# Antibody Fv binding to a carrier domain-containing protein

The target is a carrier domain-containing protein from Pseudomonadota, possibly a single domain of it.

Target sequence: MDKIRAFIEEQFLVEFDDDDFPEDTNLFKEGVMDSFGYVQLCRFLEREFAITFTEAEMTGNVLVSLSQIRDTVAAKLKQNG

Starting Fv, with each chain numbered sequentially: VH: EVQLLESGGGLVQPGGSLRLSCAASGFTFSYYALSWVRQAPGKGLELVSDIQGLGILGATYYSDSVKDRFTISRDDSKNTLYLQMNSLRAEDTAVYYCTVILFGYLAYWGQGTLVTVSS VL: DIQLTQSPSSLSASVGDRVTITCRASQSKYKNRRNVVHWYQQKPGKAPKLLIYRDSNLQSGVPSRFSGSGSGTDFTLTISSLQPEDFATYYCQHSGGRYSTFGGGTKVEIK

In silico complex, binder last:
Amino acid sequence: MDKIRAFIEEQFLVEFDDDDFPEDTNLFKEGVMDSFGYVQLCRFLEREFAITFTEAEMTGNVLVSLSQIRDTVAAKLKQNG
Amino acid sequence: EVQLLESGGGLVQPGGSLRLSCAASGFTFSYYALSWVRQAPGKGLELVSDIQGLGILGATYYSDSVKDRFTISRDDSKNTLYLQMNSLRAEDTAVYYCTVILFGYLAYWGQGTLVTVSS
Amino acid sequence: DIQLTQSPSSLSASVGDRVTITCRASQSKYKNRRNVVHWYQQKPGKAPKLLIYRDSNLQSGVPSRFSGSGSGTDFTLTISSLQPEDFATYYCQHSGGRYSTFGGGTKVEIK
């Protein structure tokens, strides 16, 4: 079970589905997530995966989909390893 | 304690312009989406515009009634939200409220500033 | 987009009465996102304030006589024992999709 997916589904009250709500859905454009929710997601990722986001990373290119978030976490974990 | 204080309302003729400001304190301003909600005299609530925090590109919304006439902006260094209102019409007459958005709900509201558009 | 219909538009009740206000969403527009409704109280001459968020959660400082419930298309705000200070207009708000929509409001008058 993907912890990132579960957090997003619980926090933002959505269910990912290949047909209606795929994992590449832009969560900001769909109105699912706002900037405060994004801050909470980033703090969850830092805690859960022991990674760190700089302020520039948080405010630069916003991670807008589950697929982008997974790719970014994976890349951060490679840097630590 | 969260505080929101709107200013800049007043009487203006149709076709005129006003700029509303909302001074904010008591929270980390840059983390939050903000909105302007208006209420015409004796009427209900209407979302005018909102803006995301964190410098998110393409992150503004306008209702159809104000699109292309109003511009929302924020200055995070001054903890201030703005609404530039151009080409004002009589139907824009309302109290304008500044709000803080959390997970889509409007958690905190200012006291409002009255805009009257009349000849 | 989702439209919200509040009923009744106004009501008159006595202190101590149980009052129920309803908010109906026009439909569940996207299949995997349920409707989420919030409630606001506005007293004459004052700004609105949040009462209930995400259907049923009481905002800090709100008396426990206020409760929210509902799912799908039908949502309710209940005041279990109406008090004189509850004279106000109540609004529901839907926060799904791209932007917020408000119900038309319910004015509660005390007899």

All structures and binding effects described here are computed predictions, and none has been measured.

## Trial 1: heavy glycine 104 to tyrosine

Changing heavy glycine 104 to tyrosine raises the predicted affinity. This position lies in CDR-H3, where glycine offers only a backbone hydrogen bond to target Asp34. Tyrosine keeps that bond, lies against the target loop from Gly31 to Asp34, and hydrogen-bonds to the backbone of target Met33. Neighbouring heavy Phe103 loses contact with target Gln11.

The gain probably comes from covering surface that glycine leaves bare, using a ring that can both pack and form a polar bond. This variant becomes the working design.

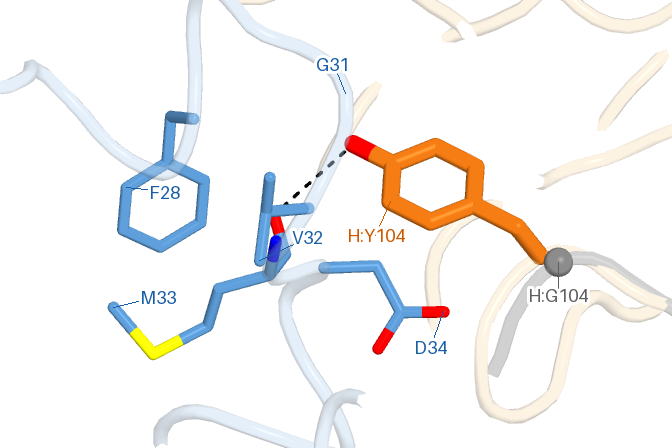
Heavy glycine 104 to tyrosine near target Gly31 to Asp34, with the old side chain gray, the new one orange and target residues blue. Only one of the repeated predictions is pictured each time, with dashes for its possible hydrogen bonds; the text goes by what most predictions agree on, which may be fewer bonds.

## Trial 2: heavy glutamine 52 to phenylalanine, heavy phenylalanine 103 to valine

With heavy glutamine 52 changed to phenylalanine and heavy phenylalanine 103 to valine, predicted binding is far weaker than for the working design. Before the change, heavy Gln52 in CDR-H2 rests on target Asp34 and hydrogen-bonds to both the backbone and side chain of target Ser35. Heavy Phe103 nestles against target Phe12, Phe36 and Gly37.

The variant cannot be placed reliably on the target, so its contacts are unknown. Losing a polar amide or shrinking an aromatic side chain could each be costly, and this trial cannot separate them. Neither substitution is kept.

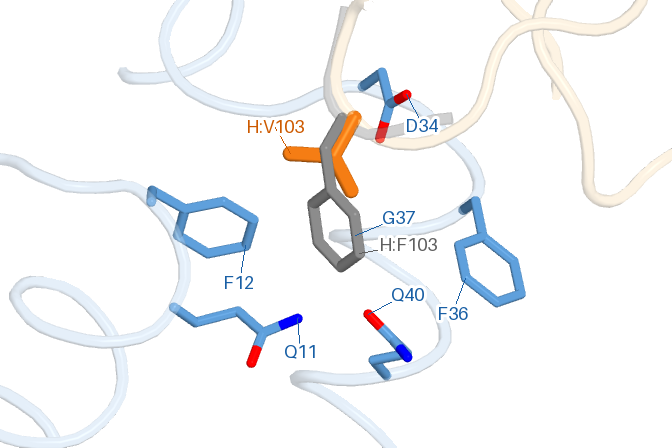
Heavy phenylalanine 103 to valine, shown with target Phe12, Asp34, Phe36 and Gly37.

## Trial 3: light arginine 54 to proline, light arginine 98 to lysine

Under the substitutions light arginine 54 to proline and light arginine 98 to lysine, the interface is predicted to weaken. In CDR-L2, light Arg54 hydrogen-bonds to the backbone of target Gln11 and leans on target Leu13, whereas proline makes no lasting contact. In CDR-L3, light Arg98 only grazes the target, and lysine finds a hydrogen bond to the backbone of target Lys29. Heavy Phe103 also gains contact with target Gln40.

The lost arginine contacts at light 54 are a plausible cause, although that substitution is not tested alone. The working design stays as it is.

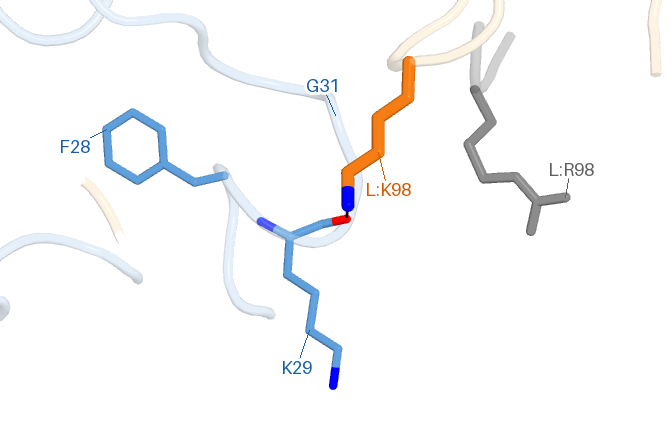
Light arginine 98 to lysine near target Phe28, Lys29 and Gly31, with the old binder laid onto the new pose.

## Trial 4: heavy leucine 54 to phenylalanine

If we change heavy leucine 54 to phenylalanine, predicted binding holds steady. Leucine at this CDR-H2 position touches target Ser35, Tyr38 and Thr59. The ring keeps these contacts and extends to target Val39. The helical surface here seems to accept either hydrophobic side chain without rewarding extra bulk, and leucine is retained.

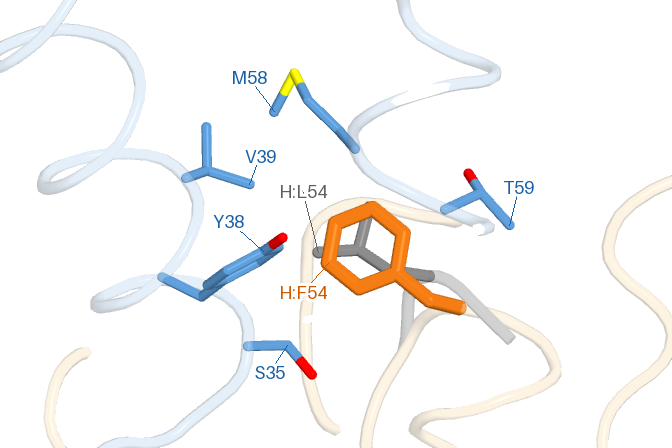
Heavy leucine 54 to phenylalanine beside target Ser35, Tyr38, Val39 and Thr59.

## Trial 5: heavy glutamine 52 to isoleucine

Carrying heavy glutamine 52 to isoleucine, the modelled complex appears far less stable than with the working design. Isoleucine touches target Phe28 and Ser35 but cannot reproduce the amide's hydrogen bonds to that serine, and the contact with target Asp34 disappears. Heavy Leu54 also slips off target Tyr38 and Thr59. A new backbone bond from heavy Tyr31 to target Ser35, and contact between light Asn32 and target Phe21, do not compensate.

Both hydrophobic replacements tried at heavy 52 belong to much poorer variants, which suggests that target Ser35 needs a polar partner here. Glutamine stays.

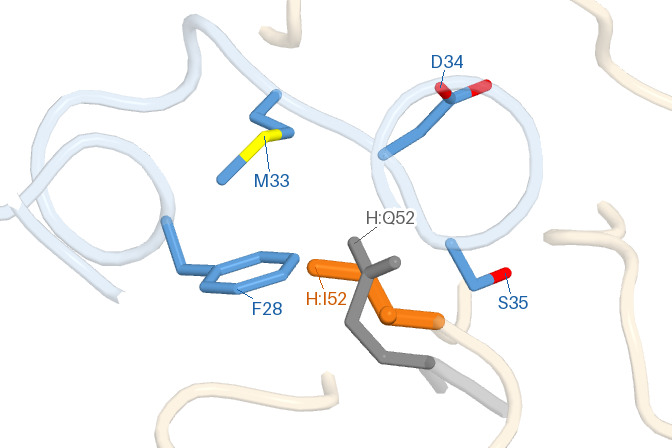
Heavy glutamine 52 to isoleucine beside target Phe28, Met33, Asp34 and Ser35.

## Trial 6: heavy phenylalanine 103 to tyrosine, light arginine 33 to isoleucine

After heavy phenylalanine 103 to tyrosine and light arginine 33 to isoleucine, predicted binding improves. Heavy Tyr103 preserves the ring contacts and the backbone bond to target Asp34, and also reaches target Gln40. In CDR-L1, light Ile33 gives up arginine's hydrogen bonds to the backbone of target Glu30 and Gly31. It still touches target Val14 and Val32 and adds target Phe21, a nonpolar patch suited to a branched hydrocarbon.

Its neighbours engage too. Light Asn32 meets target Phe21 and pairs backbone to backbone with target Glu15, while light Arg34 pairs likewise with target Leu13. A better-seated loop may contribute, but the credit cannot be divided. Both substitutions enter the working design.

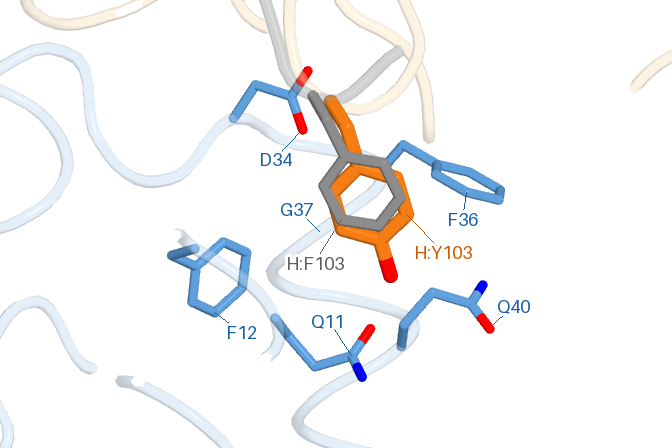
Heavy phenylalanine 103 to tyrosine among target Gln11, Phe12, Phe36, Gly37 and Gln40.

## Trial 7: heavy tyrosine 104 to histidine

Changing heavy tyrosine 104 to histidine lowers the predicted affinity. Histidine keeps the backbone bond and packing at target Asp34, and hydrogen-bonds to the backbone of target Gly31 and Val32. However, it loses tyrosine's packing along target Gly31 to Met33 and the bond to Met33. Heavy Gln52 also parts from target Phe28.

Together with the glycine comparison, this suggests that broad coverage of the loop matters more than added polar bonds. Tyrosine is retained.

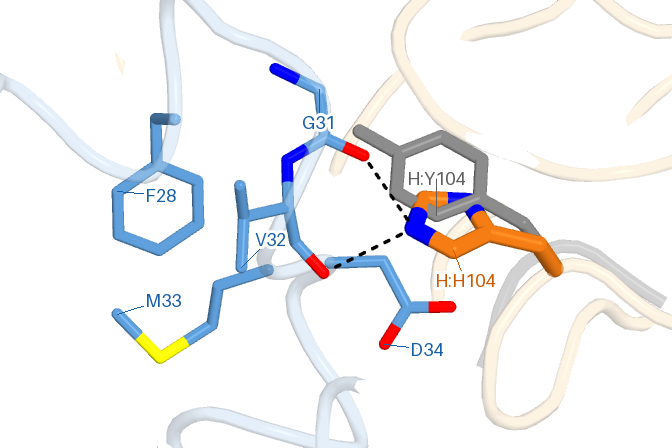
Heavy tyrosine 104 to histidine against target Gly31, Val32, Met33 and Asp34.

## Trial 8: heavy isoleucine 56 to leucine, light tyrosine 30 to arginine

With heavy isoleucine 56 changed to leucine and light tyrosine 30 to arginine, predicted binding is stronger than for the working design. In CDR-H2, heavy Leu56 stays on target Phe28 and trades target Val62 for Asp34. Nearby heavy Leu54 leaves target Tyr38, meets target Met58 and forms a backbone bond to target Ser35.

In CDR-L1, light Tyr30 has no persistent contact, whereas arginine forms a salt bridge with target Glu30. Light Lys31 loses its own bridge to that glutamate, and light Ile33 loses contact with target Val14. Either the new charge pairing or the repacked heavy loop could explain the gain. Both substitutions are carried forward.

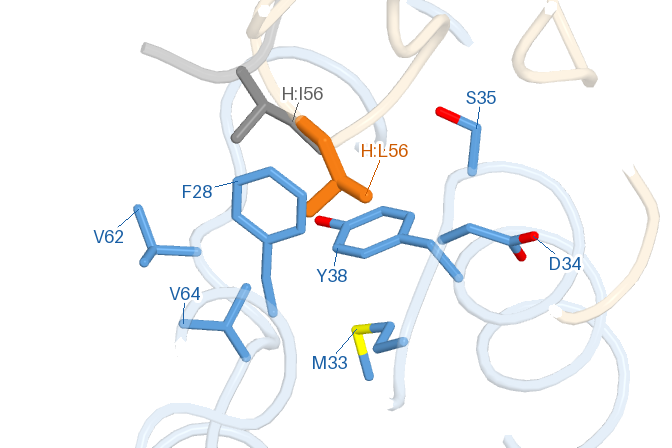
Heavy isoleucine 56 to leucine, shown with target Phe28, Asp34, Tyr38 and Val62.

## Trial 9: heavy leucine 56 to isoleucine, heavy tyrosine 104 to glycine

Under heavy leucine 56 to isoleucine and heavy tyrosine 104 to glycine, the interface is expected to become weaker. Both restore starting residues. Heavy Gly104 keeps only its backbone bond to target Asp34, and heavy Ile56 touches only target Phe28. Heavy Leu54 returns to target Tyr38, giving up Met58 and the bond to Ser35, while heavy Gln52 leaves target Phe28.

The result agrees with the benefit of tyrosine seen alone in trial 1, but leaves the role of heavy 56 unresolved. Neither reversion is kept.

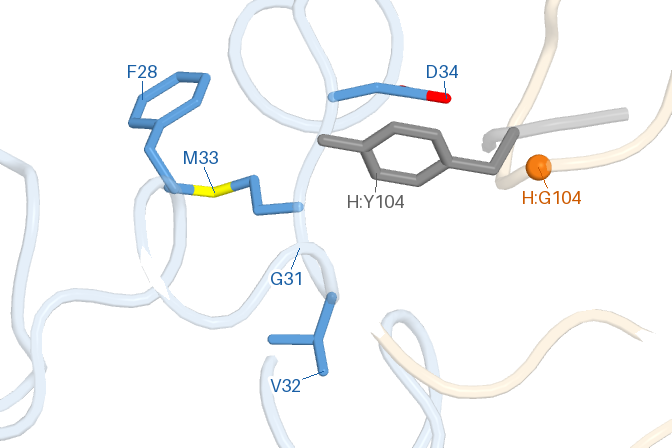
Heavy tyrosine 104 to glycine beside the target loop from Gly31 to Asp34.

## Trial 10: light glycine 97 to alanine

If we change light glycine 97 to alanine, the prediction is essentially unaltered binding. Either residue in this CDR-L3 position merely brushes target Glu30 and Gly31. A methyl group at the rim apparently neither clashes nor buries useful surface, and glycine remains.

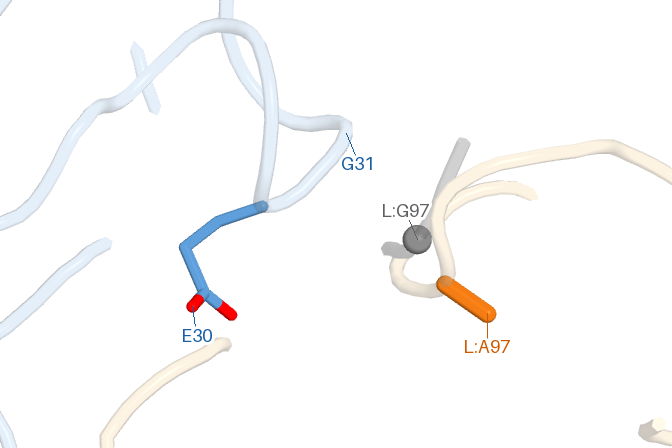
Light glycine 97 to alanine near target Glu30 and Gly31.

## Trial 11: heavy tyrosine 103 to lysine, light arginine 34 to asparagine

Carrying heavy tyrosine 103 to lysine and light arginine 34 to asparagine, the modelled complex appears much less stable. Light Asn34 keeps the same backbone pairing and packing with target Leu13 that arginine has. Heavy Lys103, like tyrosine in the working design, hydrogen-bonds to target Gln11 and Asp34 and touches Gly37. It adds a bond to target Gln40 but loses target Phe12 and Phe36.

A flexible, charged chain is a poor match for those aromatic rings, so the lost packing is the likelier cause, though the light substitution may contribute. Both are discarded.

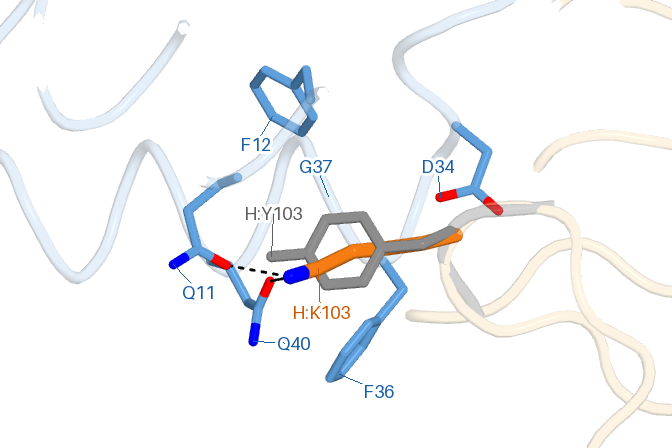
Heavy tyrosine 103 to lysine among target Gln11, Phe12, Phe36 and Gln40.

## Trial 12: heavy glycine 53 to serine, light arginine 30 to lysine

After heavy glycine 53 to serine and light arginine 30 to lysine, predicted binding is about the same. Heavy Ser53 in CDR-H2 keeps the backbone bond to target Ser35 and adds one through its hydroxyl. Heavy Leu54 loses its contacts with target Ser35 and Met58, while heavy Leu56 and Leu57 pick up target Tyr38 and Val62, respectively. These shifts may cancel.

Light Lys30 preserves the salt bridge to target Glu30, suggesting that either positive side chain serves. The working design is unchanged.

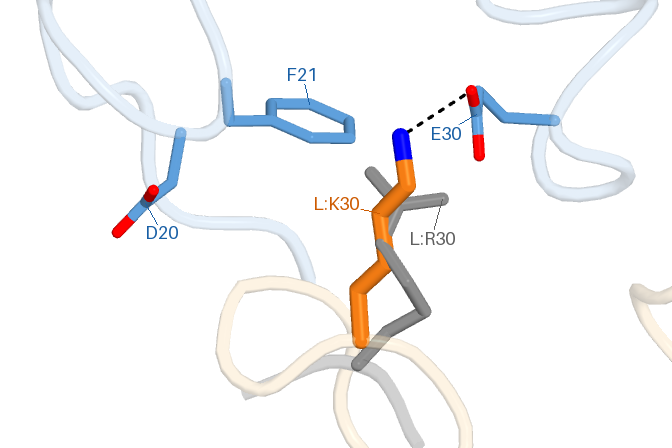
Light arginine 30 to lysine, shown with target Asp20, Phe21 and Glu30.

## Trial 13: heavy glycine 55 to valine, heavy tyrosine 103 to phenylalanine

Changing heavy glycine 55 to valine and heavy tyrosine 103 to phenylalanine leaves the predicted affinity level. Where glycine in CDR-H2 hardly reaches the target, valine contacts target Ser35, Tyr38, Val39 and Met58. Heavy Leu56 also gains target Ser35 and Tyr38, but heavy Leu54 loses Ser35 and Met58, and heavy Tyr31 loses its backbone bond to target Phe36.

Heavy Phe103 retains the ring packing without the hydrogen bond to target Gln11. The hydroxyl may therefore be dispensable, unless the valine masks its loss. Neither substitution is adopted.

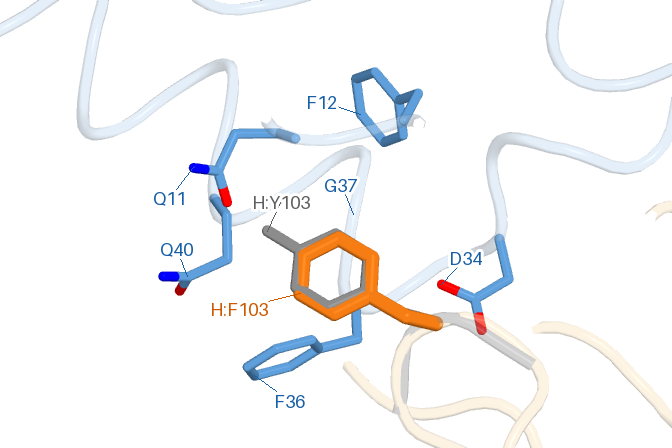
Heavy tyrosine 103 to phenylalanine among target Gln11, Phe12, Phe36 and Gly37.

## Trial 14: heavy tyrosine 32 to histidine, light glycine 97 to arginine

With heavy tyrosine 32 changed to histidine and light glycine 97 to arginine, predicted binding strength seems level with the working design. Heavy His32 in CDR-H1 rests on target Phe36 as tyrosine does, so a smaller ring appears adequate. Light Arg97 reaches target Phe28, and light Arg30 gains a bond to the backbone of target Glu30. These added contacts bring no evident benefit, and the pair is not kept.

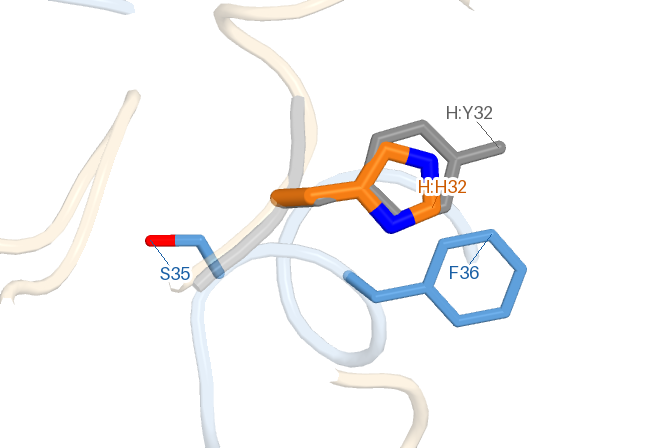
Heavy tyrosine 32 to histidine beside target Ser35 and Phe36.

## Trial 15: heavy tyrosine 31 to aspartate, heavy tyrosine 103 to proline

Under heavy tyrosine 31 to aspartate and heavy tyrosine 103 to proline, the interface is predicted to become far weaker. Heavy Asp31 in CDR-H1 keeps the backbone bond to target Phe36 and contact with Val39, but lacks tyrosine's hydrogen bond to target Arg43. Heavy Pro103 touches only target Phe36, losing Gln11, Phe12 and Gly37. Having no amide hydrogen, it also cannot donate the backbone bond to target Asp34. Heavy Leu56 gains target Ser35 and Tyr38 as heavy Leu54 loses Ser35 and Met58.

The proline is the stronger suspect, although it is not isolated. Both substitutions are rejected.

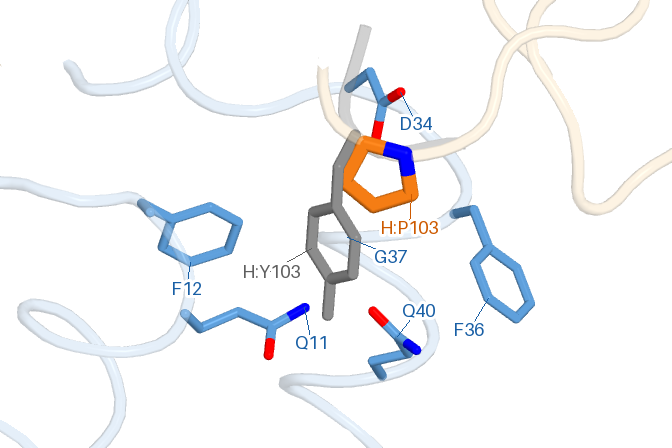
Heavy tyrosine 103 to proline, shown with target Gln11, Phe12, Asp34, Phe36 and Gly37.

## The final design

The best design overall is the one reached in trial 8. It carries heavy isoleucine 56 to leucine, phenylalanine 103 to tyrosine and glycine 104 to tyrosine, together with light tyrosine 30 to arginine and arginine 33 to isoleucine. It is predicted to bind far better than the starting Fv, with a confidently modelled interface.

Final sequence: VH: EVQLLESGGGLVQPGGSLRLSCAASGFTFSYYALSWVRQAPGKGLELVSDIQGLGLLGATYYSDSVKDRFTISRDDSKNTLYLQMNSLRAEDTAVYYCTVILYYYLAYWGQGTLVTVSS VL: DIQLTQSPSSLSASVGDRVTITCRASQSKRKNIRNVVHWYQQKPGKAPKLLIYRDSNLQSGVPSRFSGSGSGTDFTLTISSLQPEDFATYYCQHSGGRYSTFGGGTKVEIK

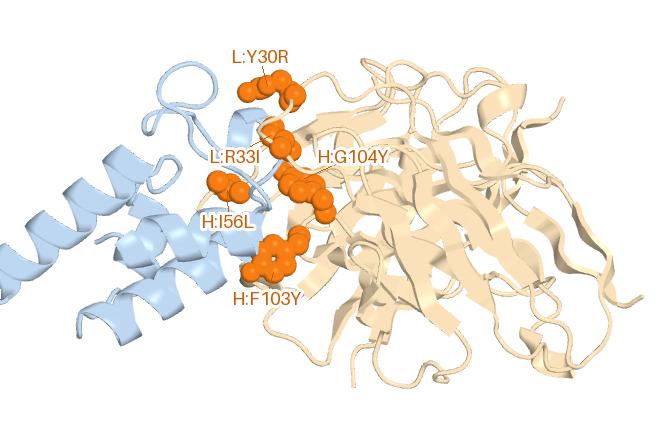
The whole final complex, with the target pale blue, the binder pale orange and side chains that differ from the start as orange spheres.

## What this target wants from a binder

The predictions favor an interface centred on target Asp34, Ser35 and Phe36, held by heavy 52, 103 and 104. Heavy 52 prefers glutamine, whose amide bonds to target Ser35. Heavy 103 does best with tyrosine or phenylalanine against target Phe12 and Phe36, and heavy 104 with tyrosine across target Gly31 to Asp34. The backbones of both CDR-H3 residues should remain free to bond to that aspartate.

Around this core, the favored design has a positive charge at light 30 facing target Glu30, isoleucine at light 33 on target Phe21 and Val32, leucine at heavy 56 on target Phe28, and arginine at light 54 beside target Gln11 and Leu13. These preferences are less certain because they come from paired substitutions.

The predictions argue against hydrophobic residues at heavy 52 and against glycine or histidine at heavy 104. Valine, lysine or proline at heavy 103, and proline at light 54, also appear only in poorer variants, though always alongside another substitution. Extra bulk at heavy 54, heavy 55 or light 97 is tolerated in the variants tried, but brings no predicted gain.